The site on ribosomal protein eL20, from an unclassified Candidatus Bathyarchaeota archaeon, poses a mixed chemical problem. Hydrophobic side chains lie among lysines, arginines and glutamates, and the exposed edge of a β-strand offers backbone groups that need hydrogen-bond partners. Our binder is a nanobody, and every structure, like every gain, loss or neutral effect described here, is a computational estimate.

Target sequence: MESSGSPSPRGGELSEVKLYRIKGEIRKPQLLEPMRFEKEIPATRLRDALEKIYCDLGSRHRAKRFQIKILEVEEIERGENL

Starting nanobody: QVQLQESGGGLVQTGGSLRLSCKASGRPFLVLNDAWSRQAPGKQREFVASINPVGTDIYYSGSVKGRFTVSRDNAKETVYLQMNDLKPEDSAVYYCAAEVLERSSGKYTLREYWGRGTQVTVSS

The predicted pose of the binder on its target:
């Protein structure tokens, strides 16, 4: 649970939450066509957004990391309601 | 541009070992995955092994599991494939590949880079 009411972690290193639009495909030998996905993931860093989507797709679709192809990531800047 | 260069292939007897290296150079942006594939004459290229950047997600094809080990040395920008207990059916051209996200104007797109391949020949 990520709450905006929590105090900032260690002072001076507050990062703005961004929205990442991640598009890709799950490619398995059993699929006739790749399964497309598009998700918007809030995170402070791209690496964190990628890890979230790998974990989500791995659990939802039993997809291994090499079967998940991240085709495009768009960084959507948004202001926080502070 | 990213360039990948394989080395370490050659001729080896059945039961022998080889260690392949894949050295990356150039300007990689964000590496998502490194992989080894192989292609024997008259066959489709097949997956061999993959490894993520920190080395925590490693996968092997069933045909090589227990005999091959993928690893990486990030300081040298090199991925390795240690091949033990080699069999004639392991003879193939081995390719390394990297999946990289490249950024332009706030957008990242996937690029795949492949090496030229290195021949591994296992004799009886």
């Amino acid at each position: 649970m990520e709450s905006s009411g929590s105090p900032s972690p260690r002072g001076g290193e507050l990062s703005e939450v961004k929205l990442y639009r991640i598009k890709g495909e799950i490619r398995k030998p059993q699929l006739l066509e790749p399964m497309r996905f598009e998700k918007e993931i809030p995170a402070t860093r791209l690496r964190d957004a990628l890890e979230k989507i790998y974990c989500d797709l791995g659990s939802r679709h039993r997809a291994k990391r090499f079967q998940i192809k991240i085709l495009e990531v768009e960084e959507i800047e948004r202001g926080e309601n502070l | 541009q990213v360039q990948l260069q394989e080395s370490g292939g050659g001729l080896v007897q059945t039961g022998g070992s080889l260690r392949l290296s894949c050295k990356a150079s150039g300007r990689p942006f964000l590496v998502l995955n490194d992989a080894w594939s192989r292609q024997a004459p008259g066959k489709q290229r097949e997956f061999v092994a993959s490894i993520n950047p920190v080395g925590t997600d490693i996968y092997y094809s069933g045909s090589v599991k227990g005999r091959f080990t993928v690893s990486r040395d990030n300081a040298k920008e090199t991925v390795y494939l240690q091949m033990n207990d080699l069999k004639p059916e392991d003879s193939a051209v081995y390719y390394c590949a990297a999946e990289v996200l490249e950024r332009s104007s706030g957008k990242y797109t996937l690029r795949e880079y492949w090496g030229r391949g290195t021949q591994v020949t296992v004799s009886s």

Residues are numbered sequentially along each chain, without an antibody numbering scheme, and substitutions are always in the binder. At the start, CDR3 pairs with the backbone of target L71, V73 and E75, CDR1 touches target L46 and I70, and CDR2 meets target K64, R65 and F66. Each mutant is compared with the baseline, the best design so far.

## Mutant 1

Y59→R + L101→I makes predicted affinity much lower. Y59 had rested against target K64 and F66, and L101 against target L50 and I70, but the mutant cannot be placed reliably. An arginine near a lysine could be repelled, or a β-branched isoleucine could fit poorly.

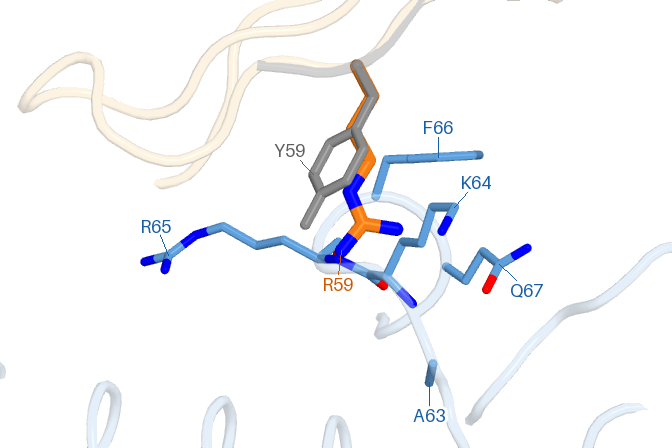
Y59→R is laid onto the earlier design's pose near target K64, R65 and F66, with the old side chain gray, the new one orange and the target blue. Dashes in these pictures mark polar contacts in a single prediction; the text counts only contacts that most of the models share.

## Mutant 2

Y59→F + Y108→W is expected to be a stronger binder and becomes the baseline. F59 keeps the contacts with target K64 and F66, while W108 still covers target L46 and V73 and pairs with the V73 backbone. The larger indole may bury that hydrophobic patch better, though unchanged contacts cannot tell us which substitution helps.

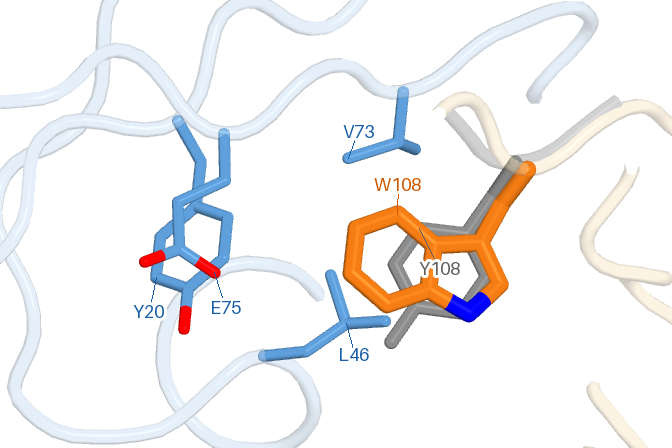
Y108→W is shown with target Y20, L46, V73 and E75.

## Mutant 3

With E99→D + L110→F, predicted affinity is lower. D99 retains the salt bridge to target K69, and F110 keeps its hold on target L71 while adding I70. A shorter acid or a bulkier ring might strain the fit, but the contacts do not explain the loss.

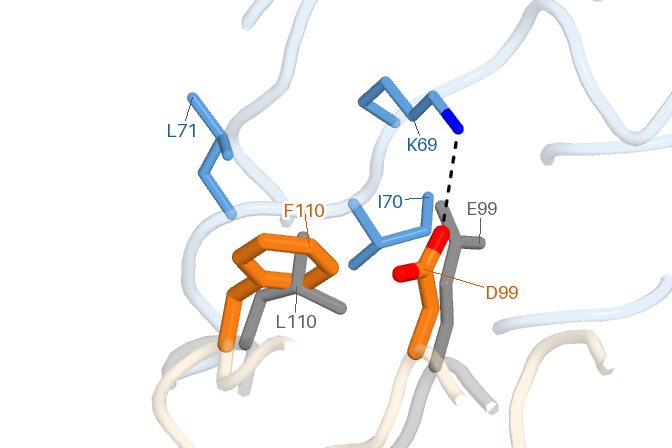
L110→F and E99→D appear beside target K69, I70 and L71.

## Mutant 4

L30→F + W108→Y leaves predicted affinity about level, so the baseline stands. F30 adds target R47 to the leucine's contacts with L46 and L50, and binder V31 gains a backbone hydrogen bond to R47. Y108 keeps the tryptophan's partners. A gain at one position could be masking a loss at the other.

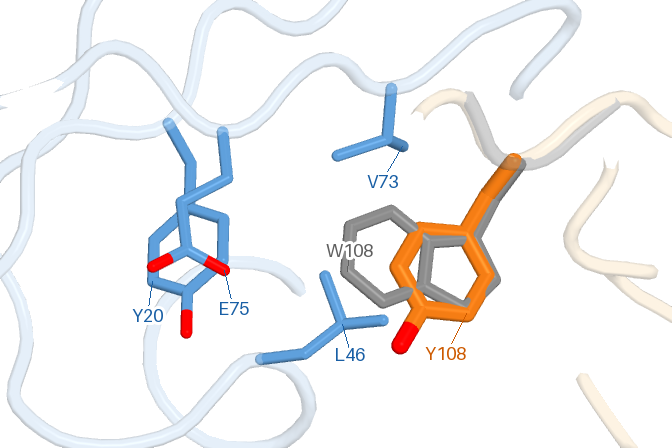
W108→Y is shown with target Y20, L46, V73 and E75.

## Mutant 5

L32→D + P53→Y + F59→W is expected to be a far weaker binder, and no dependable pose emerges. L32 had lain against target I70, with a backbone hydrogen bond to R65. P53 had only grazed target R65, and F59 had met K64 and F66. Burying a carboxylate beside isoleucine is probably costly, and the two larger rings may add crowding.

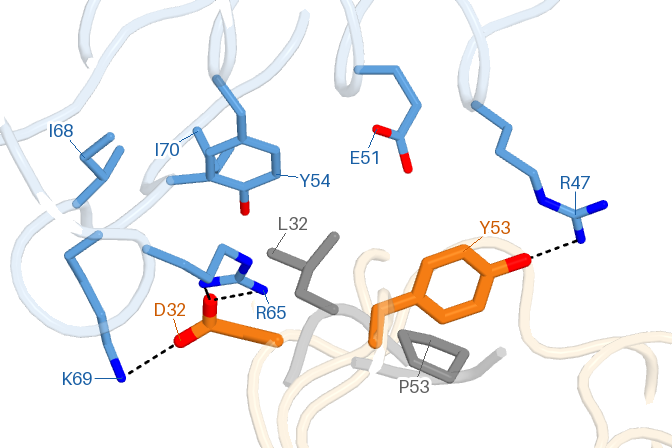
L32→D and P53→Y appear with target R47, Y54, R65 and I70.

## Mutant 6

Predicted affinity is higher with L30→F + G106→N, and both are carried forward. F30 again reaches target R47, and binder V31 again bonds to it. G106 has no stable contact in the baseline, whereas N106 hydrogen-bonds to the backbone of target E75 through both main chain and side chain, plausibly securing the end of the strand pairing. Binder L110 also picks up target I70.

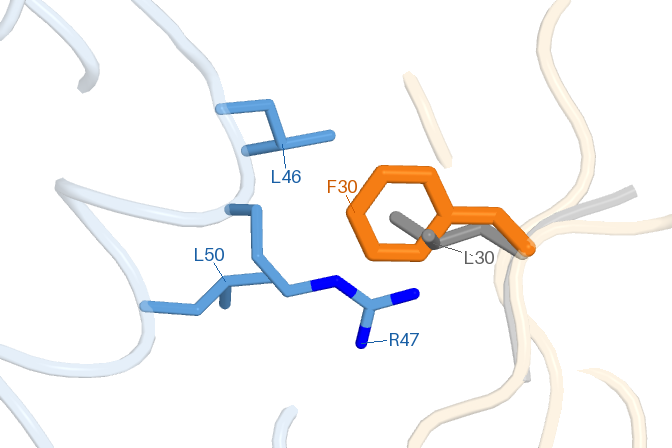
L30→F is shown against target L46, R47 and L50.

## Mutant 7

P53→A + G55→V + K107→L is expected to bind more strongly and becomes the baseline. The pose shifts. Where proline only brushed target R47 and R65, A53 makes a backbone hydrogen bond to R47, and V55 meets target Y54 and R65 where glycine had no lasting contact. Binder N52 leaves target R65 to hydrogen-bond with Y54, and binder V54 settles on target L50 and E51.

L107 still lies along target E72 and E74, without the lysine's salt bridge to E72. Binder V31 loses its bond to target R47, and binder F47 leaves target F66. The closer fit of CDR2 against the helix may outweigh these losses.

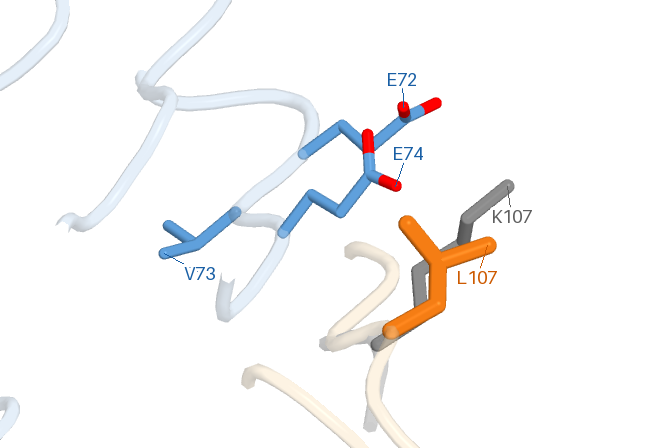
K107→L is shown beside target E72, V73 and E74.

## Mutant 8

V55→G + D57→E + L107→I lowers predicted affinity. Glycine gives up the packing on target Y54 and R65. E57 trades the salt bridge with target R65 for hydrogen bonds to the R65 and F66 backbone, while I107 keeps the leucine's partners. Binder L32 also loses target L50 and I70, and binder N52 loses target Y54, suggesting a general loosening around the helix.

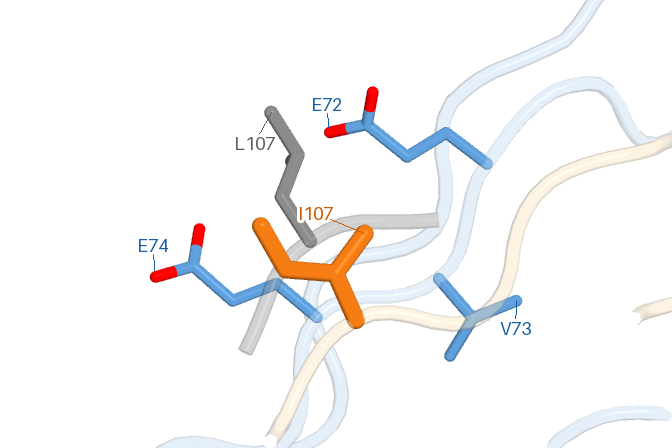
L107→I is shown beside target E72, V73 and E74.

## Mutant 9

For E99→Q + W108→V, predicted affinity is much lower and the pose is uncertain. Glutamine cannot keep the salt bridge to target K69. Valine is probably too small to replace an indole that covers target L46 and V73, and it has no side-chain donor for the hydrogen bond W108 makes to E75 in this baseline.

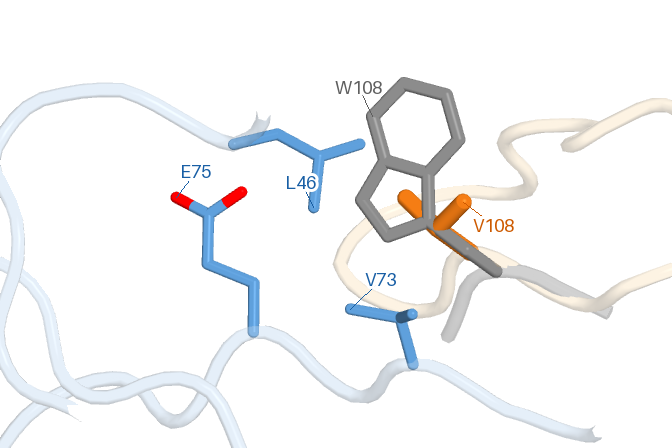
W108→V appears with target L46, V73 and E75.

## Mutant 10

A much weaker binder is expected from F59→W + E99→Y + N106→H. W59 still touches target F66, but Y99 loses target K69. H106 keeps the main-chain pairing with target E75 while losing the asparagine's additional hydrogen bonds to E74 and E75. These polar losses may contribute, although tryptophan at 59 has now appeared in two large declines.

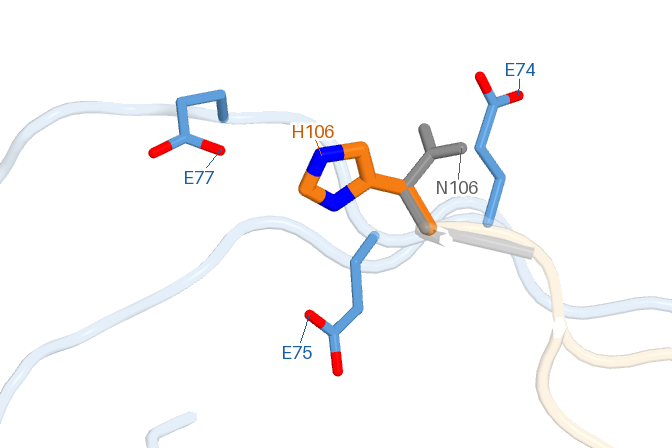
N106→H is shown with target E74, E75 and E77.

## Mutant 11

P28→G + F59→Y + L110→A has little effect on predicted affinity, and none is kept. Position 28 stays clear of the target, Y59 keeps target F66, and binder L101 moves from target I70 to V73. A110 loses target K69 but retains its packing and backbone bond with L71, suggesting that the main chain matters most here.

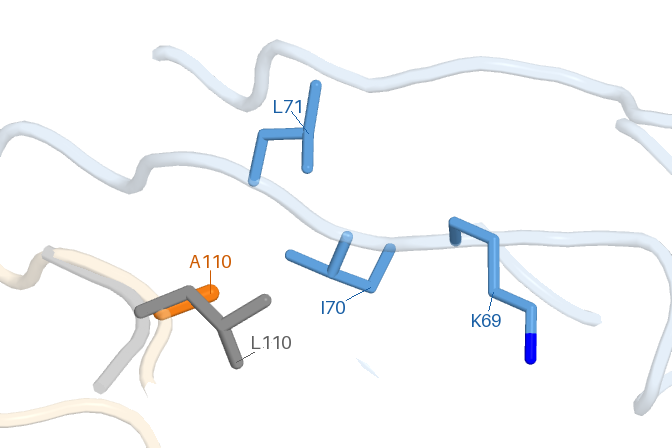
L110→A is shown with target K69, I70 and L71.

## Mutant 12

F59→Y + S105→G is expected to bind about as well as the baseline. Either ring sits on target F66, and neither residue at 105 engages the target.

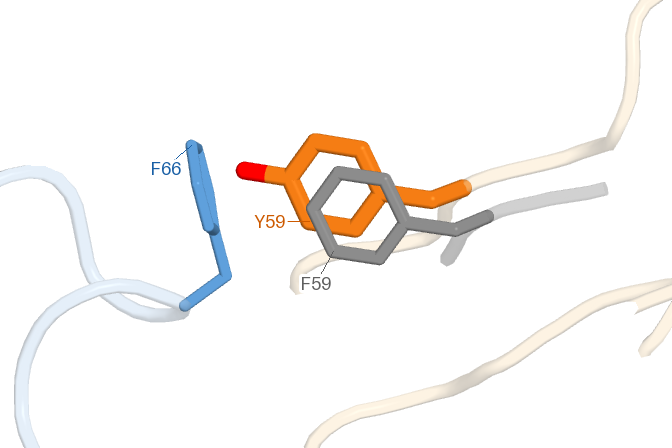
F59→Y is shown beside target F66.

## Mutant 13

Predicted affinity barely moves with F59→Y + E112→H. Y59 only skims target F66 here, and H112 brushes target K69 where the glutamate had no steady partner. Both changes seem too peripheral to register.

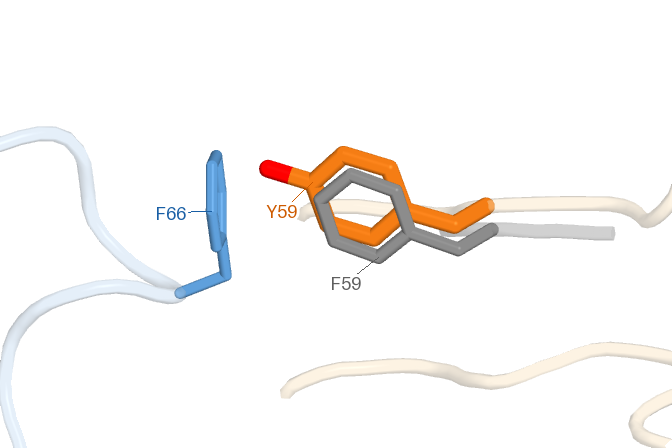
F59→Y appears next to target F66.

## Mutant 14

F59→Y + E102→V gives a similar predicted affinity. The contact with target F66 persists, and position 102 has no stable partner either way, so its charge appears dispensable.

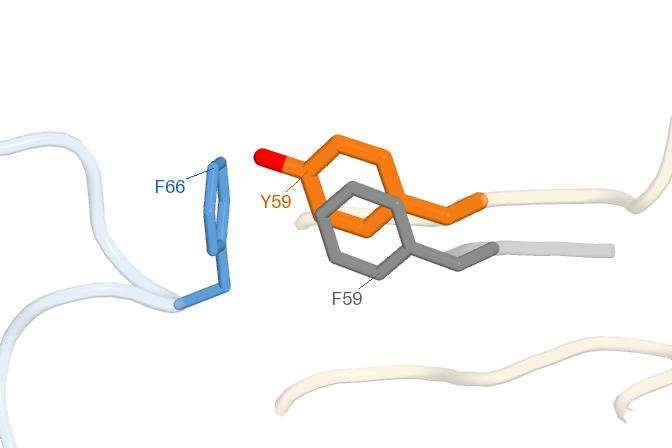
The close-up shows F59→Y and target F66.

## Mutant 15

F59→V + E99→V + L110→Q is expected to be neither stronger nor weaker. The valines abandon target F66 and the K69 salt bridge, while Q110 also loses K69 but keeps its packing and backbone bond with target L71. Neither the ring at 59 nor the salt bridge seems essential, so the earlier declines involving position 99 cannot simply be blamed on losing its charge.

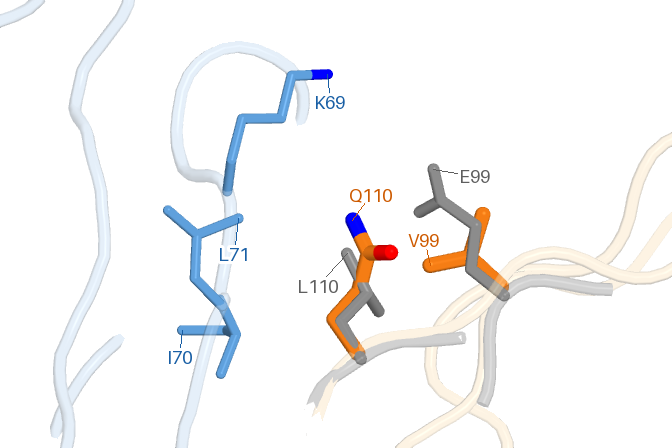
L110→Q and E99→V appear with target K69, I70 and L71.

## Mutant 16

With N33→S + F59→Y, predicted affinity holds steady. Neither residue at 33 makes a lasting target contact, and tyrosine again stands in for phenylalanine on target F66.

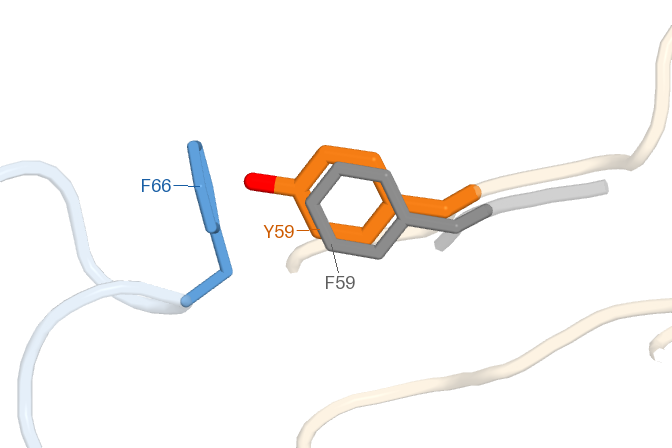
F59→Y is drawn with target F66.

## Mutant 17

I58→T + F59→Y is expected to match the baseline. Position 58 stays out of the interface, and Y59 keeps target F66. The repeated tolerance of tyrosine hints that W108 supplied the gain in mutant 2, though it is never tested alone.

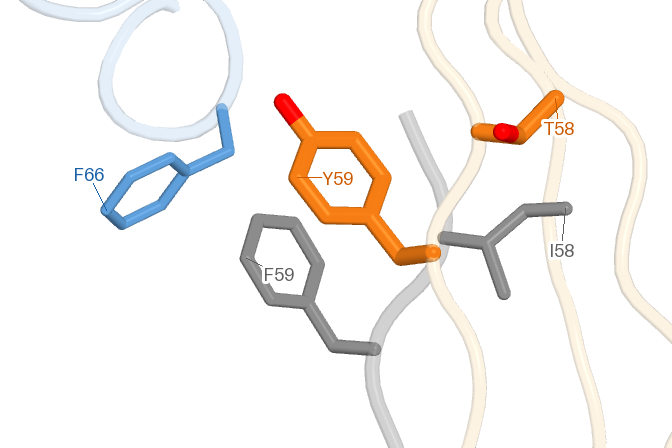
F59→Y and I58→T are shown near target F66.

## Mutant 18

S104→R + E112→H leaves predicted affinity essentially unchanged. Like the serine, R104 finds no steady partner, and H112 again only grazes target K69.

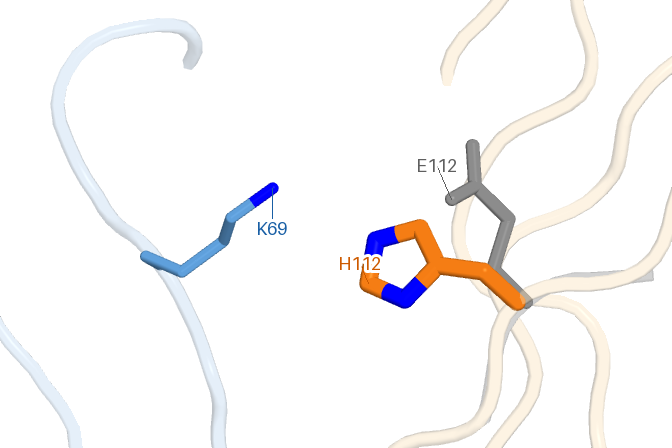
E112→H is shown near target K69.

## Mutant 19

No clear change in predicted affinity follows N52→D + T109→V. D52 loses the hydrogen bond to target Y54, which appears expendable. V109 adds a glancing contact with target E72 to the threonine's light touch on L71.

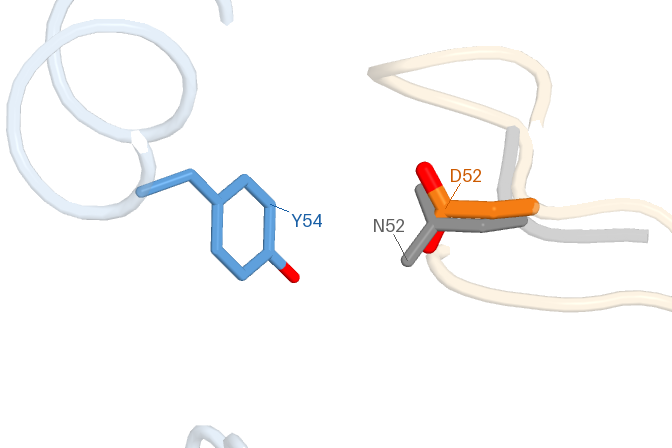
N52→D is shown beside target Y54.

## What the target wants

The best design is mutant 7, which carries L30→F + P53→A + G55→V + Y59→F + G106→N + K107→L + Y108→W. It has a confidently modelled interface and is expected to be a much stronger binder than the starting nanobody.

Final nanobody: QVQLQESGGGLVQTGGSLRLSCKASGRPFFVLNDAWSRQAPGKQREFVASINAVVTDIFYSGSVKGRFTVSRDNAKETVYLQMNDLKPEDSAVYYCAAEVLERSSNLWTLREYWGRGTQVTVSS

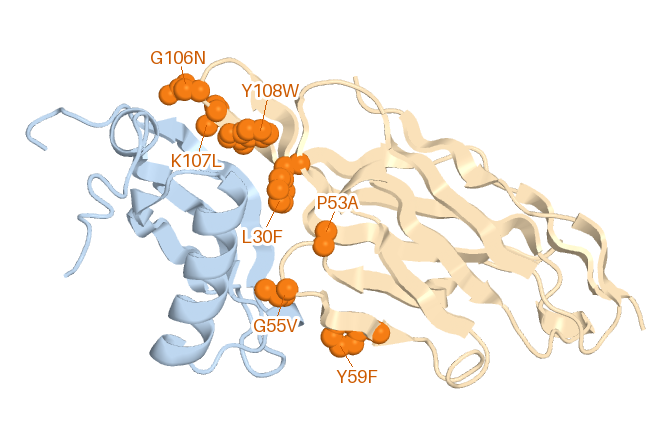
The final complex has the target in pale blue, the binder in pale orange and side chains that differ from the start as orange spheres.

Because substitutions come in groups, individual preferences remain inferences. The predictions favor a CDR3 paired with the backbone of target L71, V73 and E75. Within that loop they favor a large aromatic at 108 over target L46 and V73, an asparagine at 106 bonding to target E74 and E75, and a leucine at 107 along the glutamate side chains.

On the helical side, they favor hydrophobic cover of target L46, L50 and I70 by binder F30, L32 and L101. Compact nonpolar residues at binder 53 to 55 suit the surface around target R47, L50 and Y54, and binder D57 pairs with target R65.

Binder positions 59, 99 and 110 accept smaller or uncharged residues in some combinations, and changes away from the interface bring no predicted gain. The substitutions to avoid are those that accompany the largest predicted losses, particularly an acid at 32, a small side chain at 108, and arginine or tryptophan at 59.